The starting design is an antibody Fv modelled against a cyanobacterial HicB family antitoxin from a type II toxin-antitoxin system.

Target sequence: MAQSKEVQGQSLEYYLSLKYPMSLYPEEDGGYTVIIPDLPGCLAQGDTLEEALENINEARELWIETVYRGNKKTIPSPSKRNSKVSSDS

Starting design: VH: QVELVQSGAEVKKPGESLKISCKGSGYTFTFQWVGWVRQAPGKGLEWMGEIFAFGDWTEYSPSFQGQVTISADKSISTAYLQWSSLKASDTAMYYCARQARTPNAFVYWGQGTLVTVSS VL: DIALTQPASVSGSPGQSITISCTGTSSDVFHRLSRSWYQQHPGKAPKLMIYERPKRLSGVSNRFSGSKSGNTASLTISGLQAEDEADYYCSSHPYALIISVFGGGTKLTVL

Folding the sequences together gives this model.
């Protein structure tokens, strides 16, 4: 019997807990764009900074959950600033 | 003030190449998704793919992956849709559309480019 | 894969209210996806009418309203007018996902 392999090596909760660097871009008309460069296509916008930050968190969660459940490609690690979380201690 | 202006109608033969354009004005081109939508005669809307010009991030519908190329030239605020070899079944209206900041949906549409491919 | 199902046609008389449904494939992720509605008159580009965020699109008549329950979004047009006769498409445009999809469209006939 062929066995499906999990593409991700960790739980969904693990990936949702990862901390990704974000790039914030004020727009000429007063709005904001926020991008997570490590997650291709993961971006959100808002009319205020607070709205944009809420929206990018929703976008990140949706991006990760969709890729995780799709089980076809790995979820990238956060760039360069990967910090060790308590699980090693 | 946001405006998307597409290149003019095209009449082509099967096997010919084609590149159509969508020029944007009234916004910062770099921080926007620009999408291409096909509508065959008498048929519905089909999302073909999108490009976010920052970093040249491009994504395609599975139905169009490998069939067309989406690209952009940030210096002139223009997105492109390109075929290397047209087929008669490529006869359709092609729209470009831009997602708005809030809402995250296609708020602005080009006027459409009619492509006719016939012998 | 995301798929959106709409009825092929709907009809109503002037002054009535009508509702067009848009049902997505069932999945844990799809209940979080926003839905948008587009109107298209013959020979014209589509026009965004409604999106599922609380923010209202400026310039759209308040006769058009949207709702969503689970995987089903609905467009309601109250006070139906002859000018509302058109094709209506729903779509899904997630914030973080590049993949977008349109429903098959619904032809609204005003009798």
């Amino acid at each position: 019997m062929a066995q499906s392999k999990e593409v991700q090596g960790q739980s969904l909760e693990y990936y949702l807990s990862l901390k990704y660097p974000m790039s914030l871009y004020p727009e000429e008309d007063g709005g904001y764009t926020v991008i997570i460069p490590d997650l291709p296509g993961c971006l959100a916008q808002g009319d205020t900074l607070e709205e944009a930050l809420e929206n990018i968190n929703e976008a990140r969660e949706l991006w990760i959950e969709t890729v995780y459940r799709g089980n076809k490609k790995t979820i990238p690690s956060p760039s360069k600033r990967n910090s060790k979380v308590s699980s090693d201690s | 003030q946001v405006e998307l202006v597409q290149s003019g109608a095209e009449v082509k033969k099967p096997g010919e190449s084609l590149k159509i354009s969508c020029k944007g004005s009234g916004y910062t081109f770099t921080f926007q998704w620009v999408g291409w939508v096909r509508q065959a005669p008498g048929k519905g809307l089909e999302w073909m793919g999108e490009i976010f010009a920052f970093g040249d991030w491009t994504e395609y519908s599975p139905s169009f992956q490998g069939q067309v190329t989406i690209s952009a030239d940030k210096s002139i605020s223009t997105a492109y849709l390109q075929w290397s070899s047209l087929k008669a079944s490529d006869t359709a209206m092609y729209y470009c559309a831009r997602q708005a900041r809030t809402p995250n949906a296609f708020v602005y549409w080009g006027q459409g480019t009619l492509v006719t491919v016939s012998s | 894969d995301i798929a959106l199902t709409q009825p092929a046609s709907v009809s109503g008389s002037p002054g009535q209210s009508i509702t067009i449904s848009c049902t997505g494939t069932s999945s844990d992720v799809f209940h979080r996806l926003s839905r948008s509605w587009y109107q298209q008159h013959p020979g014209k580009a589509p026009k965004l009418m409604i999106y599922e965020r609380p923010k209202r699109l400026s310039g759209v008549s308040n006769r058009f309203s949207g709702s969503k329950s689970g995987n089903t979004a609905s467009l309601t047009i109250s006070g139906l007018q002859a000018e509302d006769e058109a094709d209506y498409y729903c779509s899904s445009h997630p914030y973080a996902l590049i993949i977008s999809v349109f429903g098959g469209g619904t032809k609204l006939t005003v009798l």

Numbering is sequential along each chain. The heavy chain covers the target's strands: heavy-chain F31, W33, F52, F54 and W57 lie over target Y25, T33, I35 and L43, while heavy-chain R101 forms salt bridges with target E27, D29 and D47. The light chain follows a helical surface that includes target A59, L62, W63 and T66. All structures and binding effects described here are computed, not measured.

## Round 1: Light-chain 95 and 97

Does light-chain Y95F+L97P reduce binding to the target? No, predicted binding holds.

Light-chain F95 rests against target N55 and A59 as the tyrosine does, so the hydroxyl appears dispensable. Proline at light-chain 97 keeps target T66 and trades L62 for W63. The starting design remains the parent sequence, the best so far and the base for new mutations.

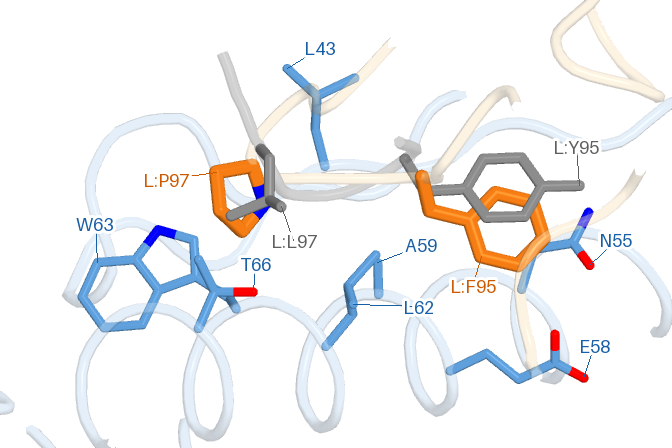
Light-chain Y95F+L97P is shown with old side chains gray, new ones orange, and target residues including N55, A59, W63 and T66 blue. Only one of the repeated predictions is pictured each time, with dashes for its possible hydrogen bonds; a bond that most other predictions lack is treated as absent in the text.

## Round 2: Light-chain 95 and 97 again

Can light-chain Y95L+L97I be regarded as beneficial for engaging the target? No, it is predicted to be inconsequential.

Light-chain L95 keeps target A59 but loses N55, and light-chain I97 touches target W63 and T66 instead of L62 and T66. This helical face seems to accept several nonpolar shapes. The parent sequence stays.

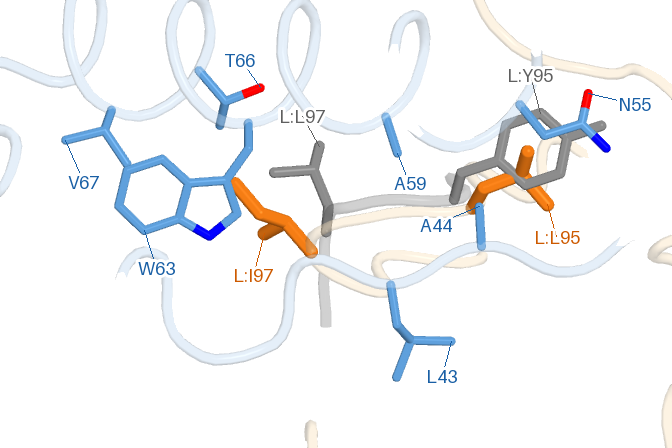
Light-chain Y95L+L97I appears with target N55, A59, W63 and T66.

## Round 3: Light-chain 96

How does the light-chain A96D variant bind compared with the parent sequence? It is predicted to bind more weakly.

The alanine nestles among target C42, A59 and W63. The variant cannot be placed reliably, so its contacts are unknown, but burying a carboxylate in this snug, largely nonpolar spot is probably costly. Alanine is kept.

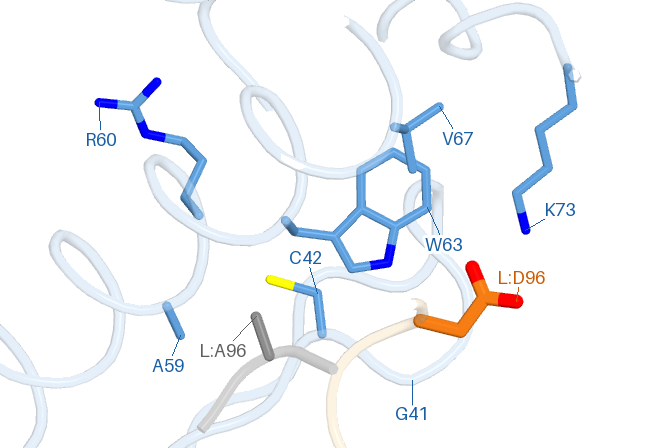
Light-chain A96D is overlaid on the parent pose beside target C42, A59 and W63.

## Round 4: Heavy-chain 101

Would heavy-chain R101I make the binder hold the target any differently? Yes, more weakly in the prediction.

Arginine pairs with target E27, D29 and D47 and lies along G31, Q45 and G46. Isoleucine has no charge to offer and meets only target T33. The binder shifts: heavy-chain F31 loses its backbone hydrogen bond to target Q45, and heavy-chain W33 moves from target L43 to P40. New contacts with target K73 apparently fail to compensate, and the mutation is dropped.

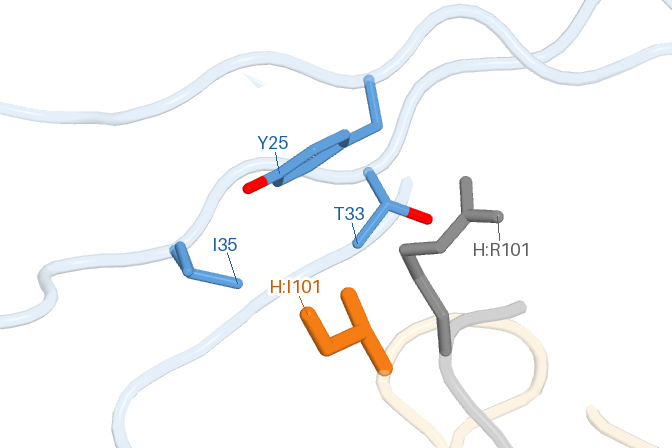
Heavy-chain R101I is shown near target Y25, T33 and I35, with the old binder overlaid on the new pose.

## Round 5: Light-chain 29 and 94

True or false: the light-chain V29Y+P94L variant binds less tightly than the parent sequence? False; computed binding is roughly equal.

Light-chain V29 touches target L62, E65 and T66, and light-chain P94 grazes L62. Neither replacement makes a lasting contact. Nearby, light-chain L33 loses target L62, while light-chain A96 exchanges target C42 for L62. The contacts do not explain why these losses cost so little. Neither mutation is retained.

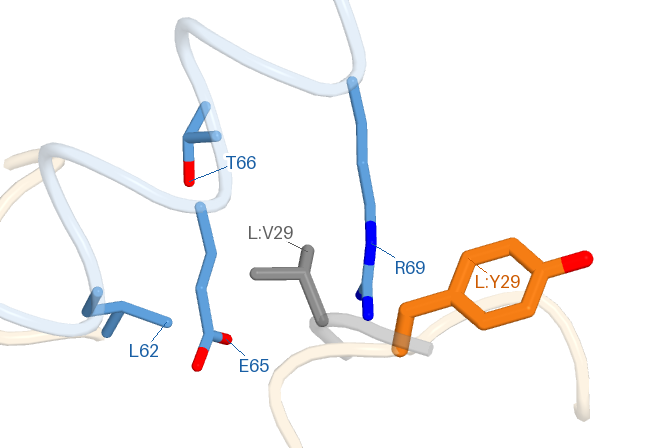
Light-chain V29Y appears with target L62, E65, T66 and R69.

## Round 6: Heavy-chain 54 and 101

Does heavy-chain F54Y+R101Y reduce binding to the target? Yes, it reduces predicted binding.

In the parent sequence, heavy-chain F54 lies against target Y25 and I35, and heavy-chain R101 serves the acidic cluster. The variant yields no dependable pose. Losing the positive charge is a likely cause, given round 4, though the two mutations are not separated here. Both are discarded.

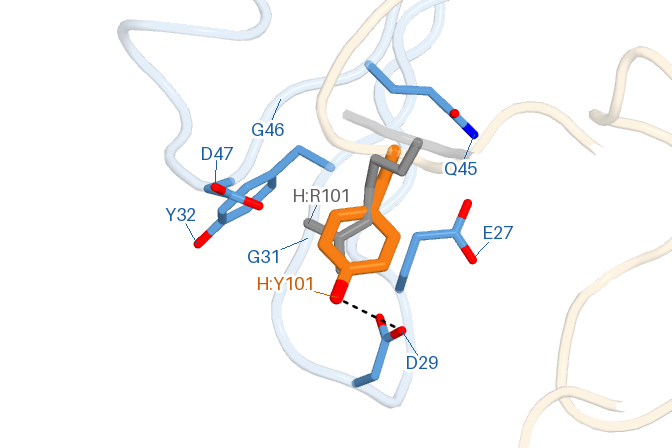
Heavy-chain R101Y is drawn with target E27, D29, Q45 and D47.

## Round 7: Heavy-chain 54 and light-chain 32

Can heavy-chain F54Y + light-chain R32Y be considered beneficial? No, the pair is predicted to be detrimental.

Heavy-chain Y54 preserves the packing against target Y25 and I35 and adds a hydrogen bond to Y25. Light-chain Y32, however, gives up the salt bridges to target E61 and E65 and finds no steady partner. Light-chain L33 and A96 also lose target L62 and C42, respectively. The missing charge beside an acidic helix plausibly outweighs the new bond. The parent sequence stands.

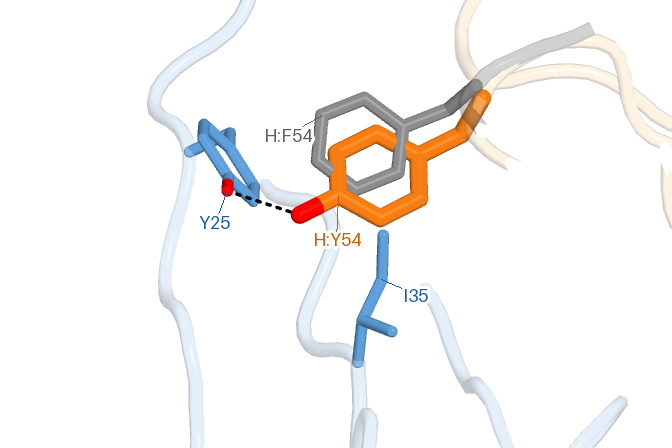
Heavy-chain F54Y appears beside target Y25 and I35.

## Round 8: Heavy-chain 52 and light-chain 96

How does heavy-chain F52T + light-chain A96Y compare with the parent sequence? Its modelled binding is weaker.

Heavy-chain F52 covers target L43, a contact the shorter threonine loses. Light-chain Y96 leaves target C42, spreads across A59, L62, W63 and T66, and hydrogen-bonds to T66, which light-chain L97 no longer touches. Either the lost ring on the strands or the added bulk at the helix could be responsible. Neither mutation goes forward.

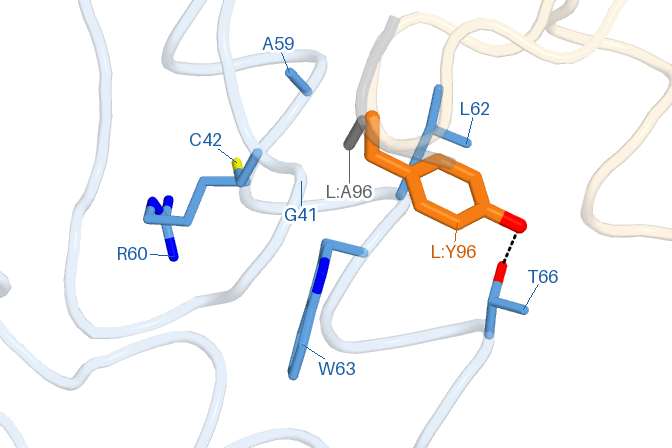
Light-chain A96Y is shown among target C42, A59, L62, W63 and T66.

## Round 9: Heavy-chain 101 again

Would heavy-chain R101N change how the binder holds the target? Yes, it is expected to bind more weakly.

Asparagine is polar but short and neutral, so it cannot reproduce the salt bridges to target E27, D29 and D47. No trustworthy pose emerges. Taken with the isoleucine and tyrosine variants, this suggests that the site needs arginine's charge, its reach, or both. Arginine stays.

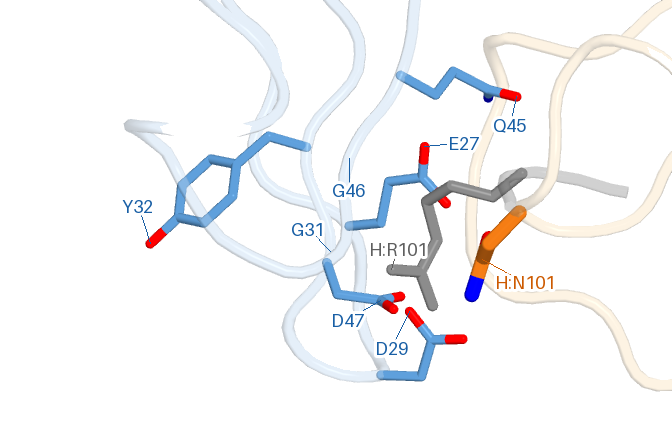
Heavy-chain R101N is overlaid on the parent pose near target E27, D29 and D47.

## Round 10: Light-chain 29 and 95

True or false: light-chain V29L+Y95G binds less tightly than the parent sequence? False; predicted binding is about equal.

Light-chain L29 keeps target T66 but lets go of L62 and E65. Glycine at light-chain 95 gives up target N55 and A59 and only brushes L43, while light-chain A96 loses target C42. As in earlier rounds, neither original side chain seems essential. The parent sequence is unchanged.

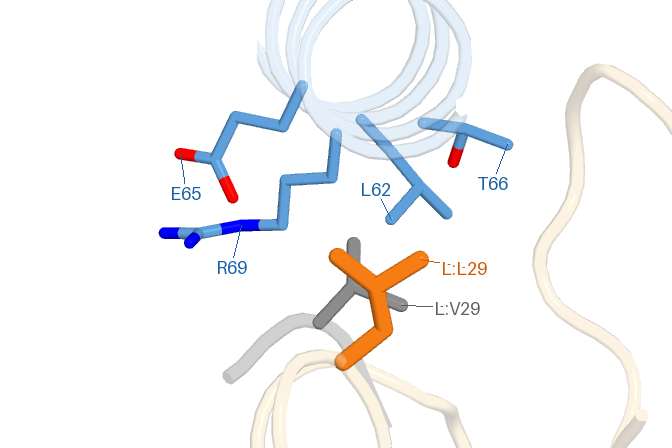
Light-chain V29L is drawn with target L62, E65, T66 and R69.

## Round 11: Heavy-chain 32 and light-chain 96

Does heavy-chain Q32R + light-chain A96G reduce binding to the target? No, it increases predicted binding.

Heavy-chain Q32 only skims target E27 and Q45, whereas arginine forms salt bridges with E27 and D29, bringing another positive charge to the acidic cluster. Light-chain G96 exchanges alanine's packing for a backbone hydrogen bond to target W63, perhaps because removing the methyl lets the loop approach. Either mutation could supply the gain, and both enter the parent sequence.

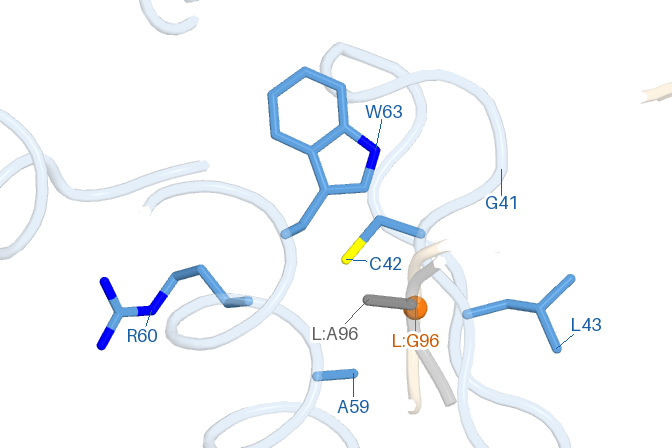
Light-chain A96G appears with target C42, A59 and W63.

## Round 12: Heavy-chain 57 and light-chain 94

Can heavy-chain W57F + light-chain P94R be regarded as beneficial? Yes, it is predicted to help.

Heavy-chain W57 spans target I35, P40, G41 and L43 in the current parent sequence, and the smaller phenylalanine keeps just G41 and L43. Light-chain R94 leans on target L62 as the proline does, without forming a salt bridge. These contacts offer no clear reason for the gain. Both mutations are carried forward.

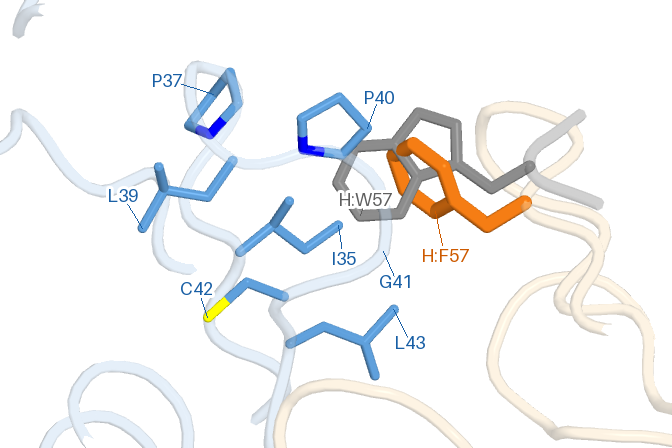
Heavy-chain W57F is shown beside target I35, P40, G41 and L43.

## Round 13: Heavy-chain 102 and light-chain 94

How does heavy-chain T102I + light-chain R94P bind compared with the parent sequence? It is predicted to bind much the same.

Isoleucine replaces the threonine's hydrogen bond to target D47 with packing against G46, D47 and E51. The restored light-chain proline makes only glancing contact with target L62. The mutations may each be neutral or may offset one another. Heavy-chain T102 and light-chain R94 remain.

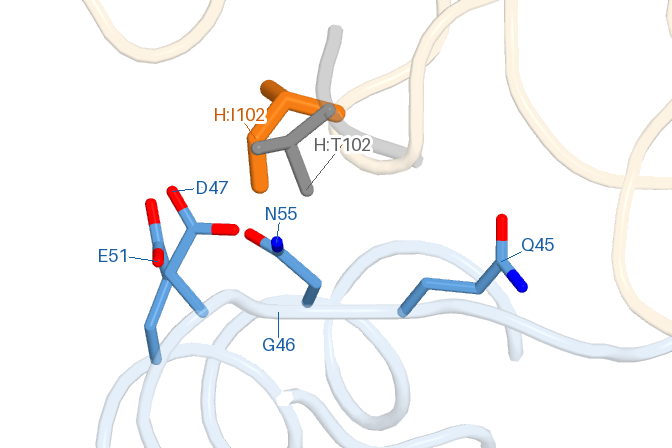
Heavy-chain T102I appears with target G46, D47 and E51.

## Round 14: Heavy-chain 32 and 52

Would heavy-chain R32Y+F52D leave binding any different? Yes, it is weaker in the model.

Heavy-chain Y32 still reaches target E27, through a hydrogen bond instead of a salt bridge, and rests against E27 and Q45. Aspartate at heavy-chain 52 loses the ring's packing on target T33 and L43, and heavy-chain F57 loses L43 too. Removing a charge from the acidic patch and adding one beside a leucine could both hurt. The pair is rejected.

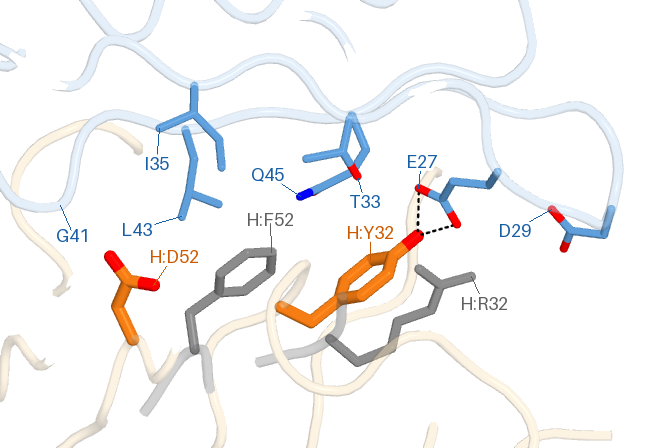
Heavy-chain R32Y+F52D is drawn with target E27, T33, L43 and Q45.

## Round 15: Heavy-chain 55

True or false: heavy-chain G55I binds less tightly than the parent sequence? False; it is predicted to bind more tightly.

Glycine has no stable contact here, while isoleucine lightly touches target I35 and L43, and heavy-chain F57 gives up L43. The gain belongs to this single mutation. Better cover of the hydrophobic strand surface is a possible reason, though such faint contacts explain it only partly. It joins the parent sequence.

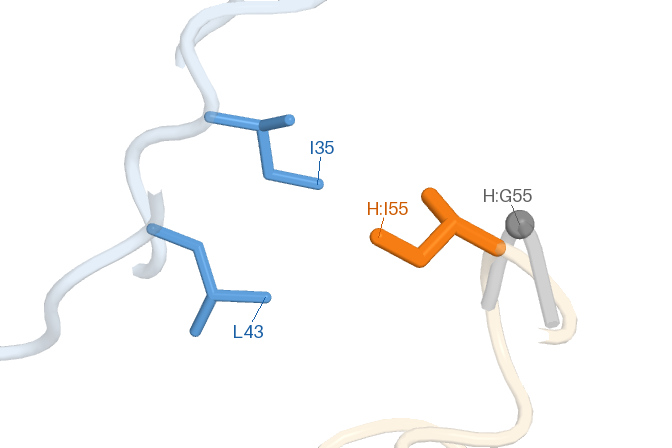
Heavy-chain G55I appears beside target I35 and L43.

## Round 16: Light-chain 28 and 95

Does light-chain D28I+Y95L reduce binding to the target? No, computed binding increases.

Light-chain I28 loses the aspartate's salt bridge to target R69 and makes no steady contact. Light-chain L95 reaches target E58, A59 and L62, where tyrosine now touches only A59. Light-chain I98 gains target L62, and heavy-chain T102 moves its hydrogen bond from target D47 to N55 while adding contact with Q45. Broader packing on the helix may help, but Y95L is also part of a neutral pair in round 2, so it cannot take sole credit. Both mutations are kept.

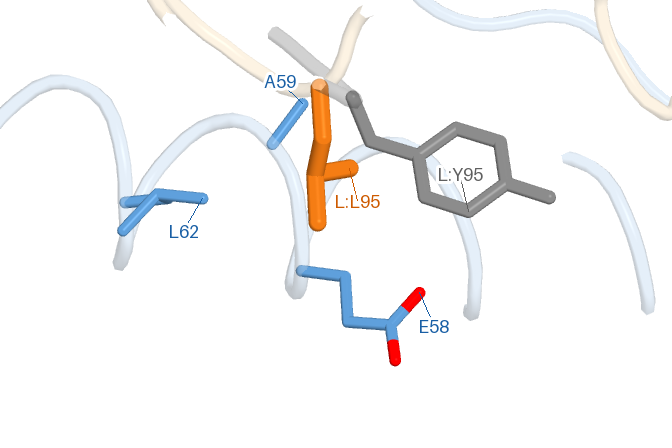
Light-chain Y95L is shown with target E58, A59 and L62.

## The resulting design

The best design comes from round 16 and is predicted to bind far better than the start, with a confidently modelled interface. It carries heavy-chain Q32R+G55I+W57F and light-chain D28I+P94R+Y95L+A96G.

Final design: VH: QVELVQSGAEVKKPGESLKISCKGSGYTFTFRWVGWVRQAPGKGLEWMGEIFAFIDFTEYSPSFQGQVTISADKSISTAYLQWSSLKASDTAMYYCARQARTPNAFVYWGQGTLVTVSS VL: DIALTQPASVSGSPGQSITISCTGTSSIVFHRLSRSWYQQHPGKAPKLMIYERPKRLSGVSNRFSGSKSGNTASLTISGLQAEDEADYYCSSHRLGLIISVFGGGTKLTVL

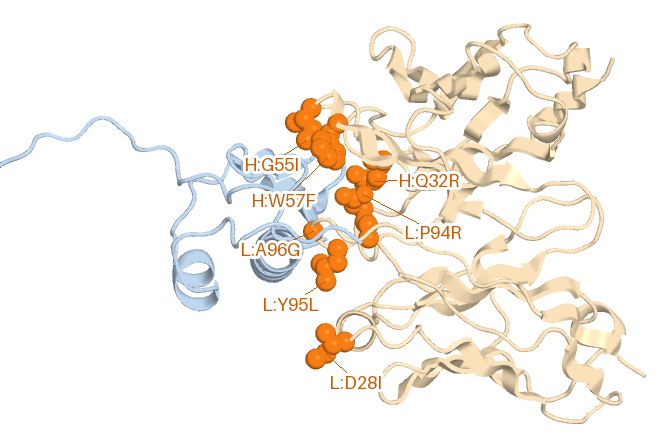
The final complex shows the target in pale blue and the binder in pale orange, with side chains that differ from the start as orange spheres.

## What this target wants

The predictions favor positive charge at two acidic patches. The clearest case is heavy-chain R101, facing target E27, D29 and D47. Paired mutations also support heavy-chain R32 beside target E27 and light-chain R32 beside target E65.

Over the strands and adjoining loop, they favor hydrophobic cover: aromatic rings at heavy-chain 31, 33, 52, 54 and 57, with isoleucine at 55 near target L43. Heavy-chain 31 and 33 are never varied, so their case rests on contacts alone. Along the helix, they favor a very small residue at light-chain 96, with nonpolar neighbors at 95, 97 and 98. Light-chain 29, 94, 95 and 97 tolerate variety, and the salt bridge from light-chain 28 appears dispensable.

The predictions argue against neutral replacements for heavy-chain R101 and against aspartate at light-chain 96. Less certainly, since the evidence comes from pairs, they also disfavor bulk at light-chain 96, small polar residues at heavy-chain 52, and tyrosine in place of either chain's R32.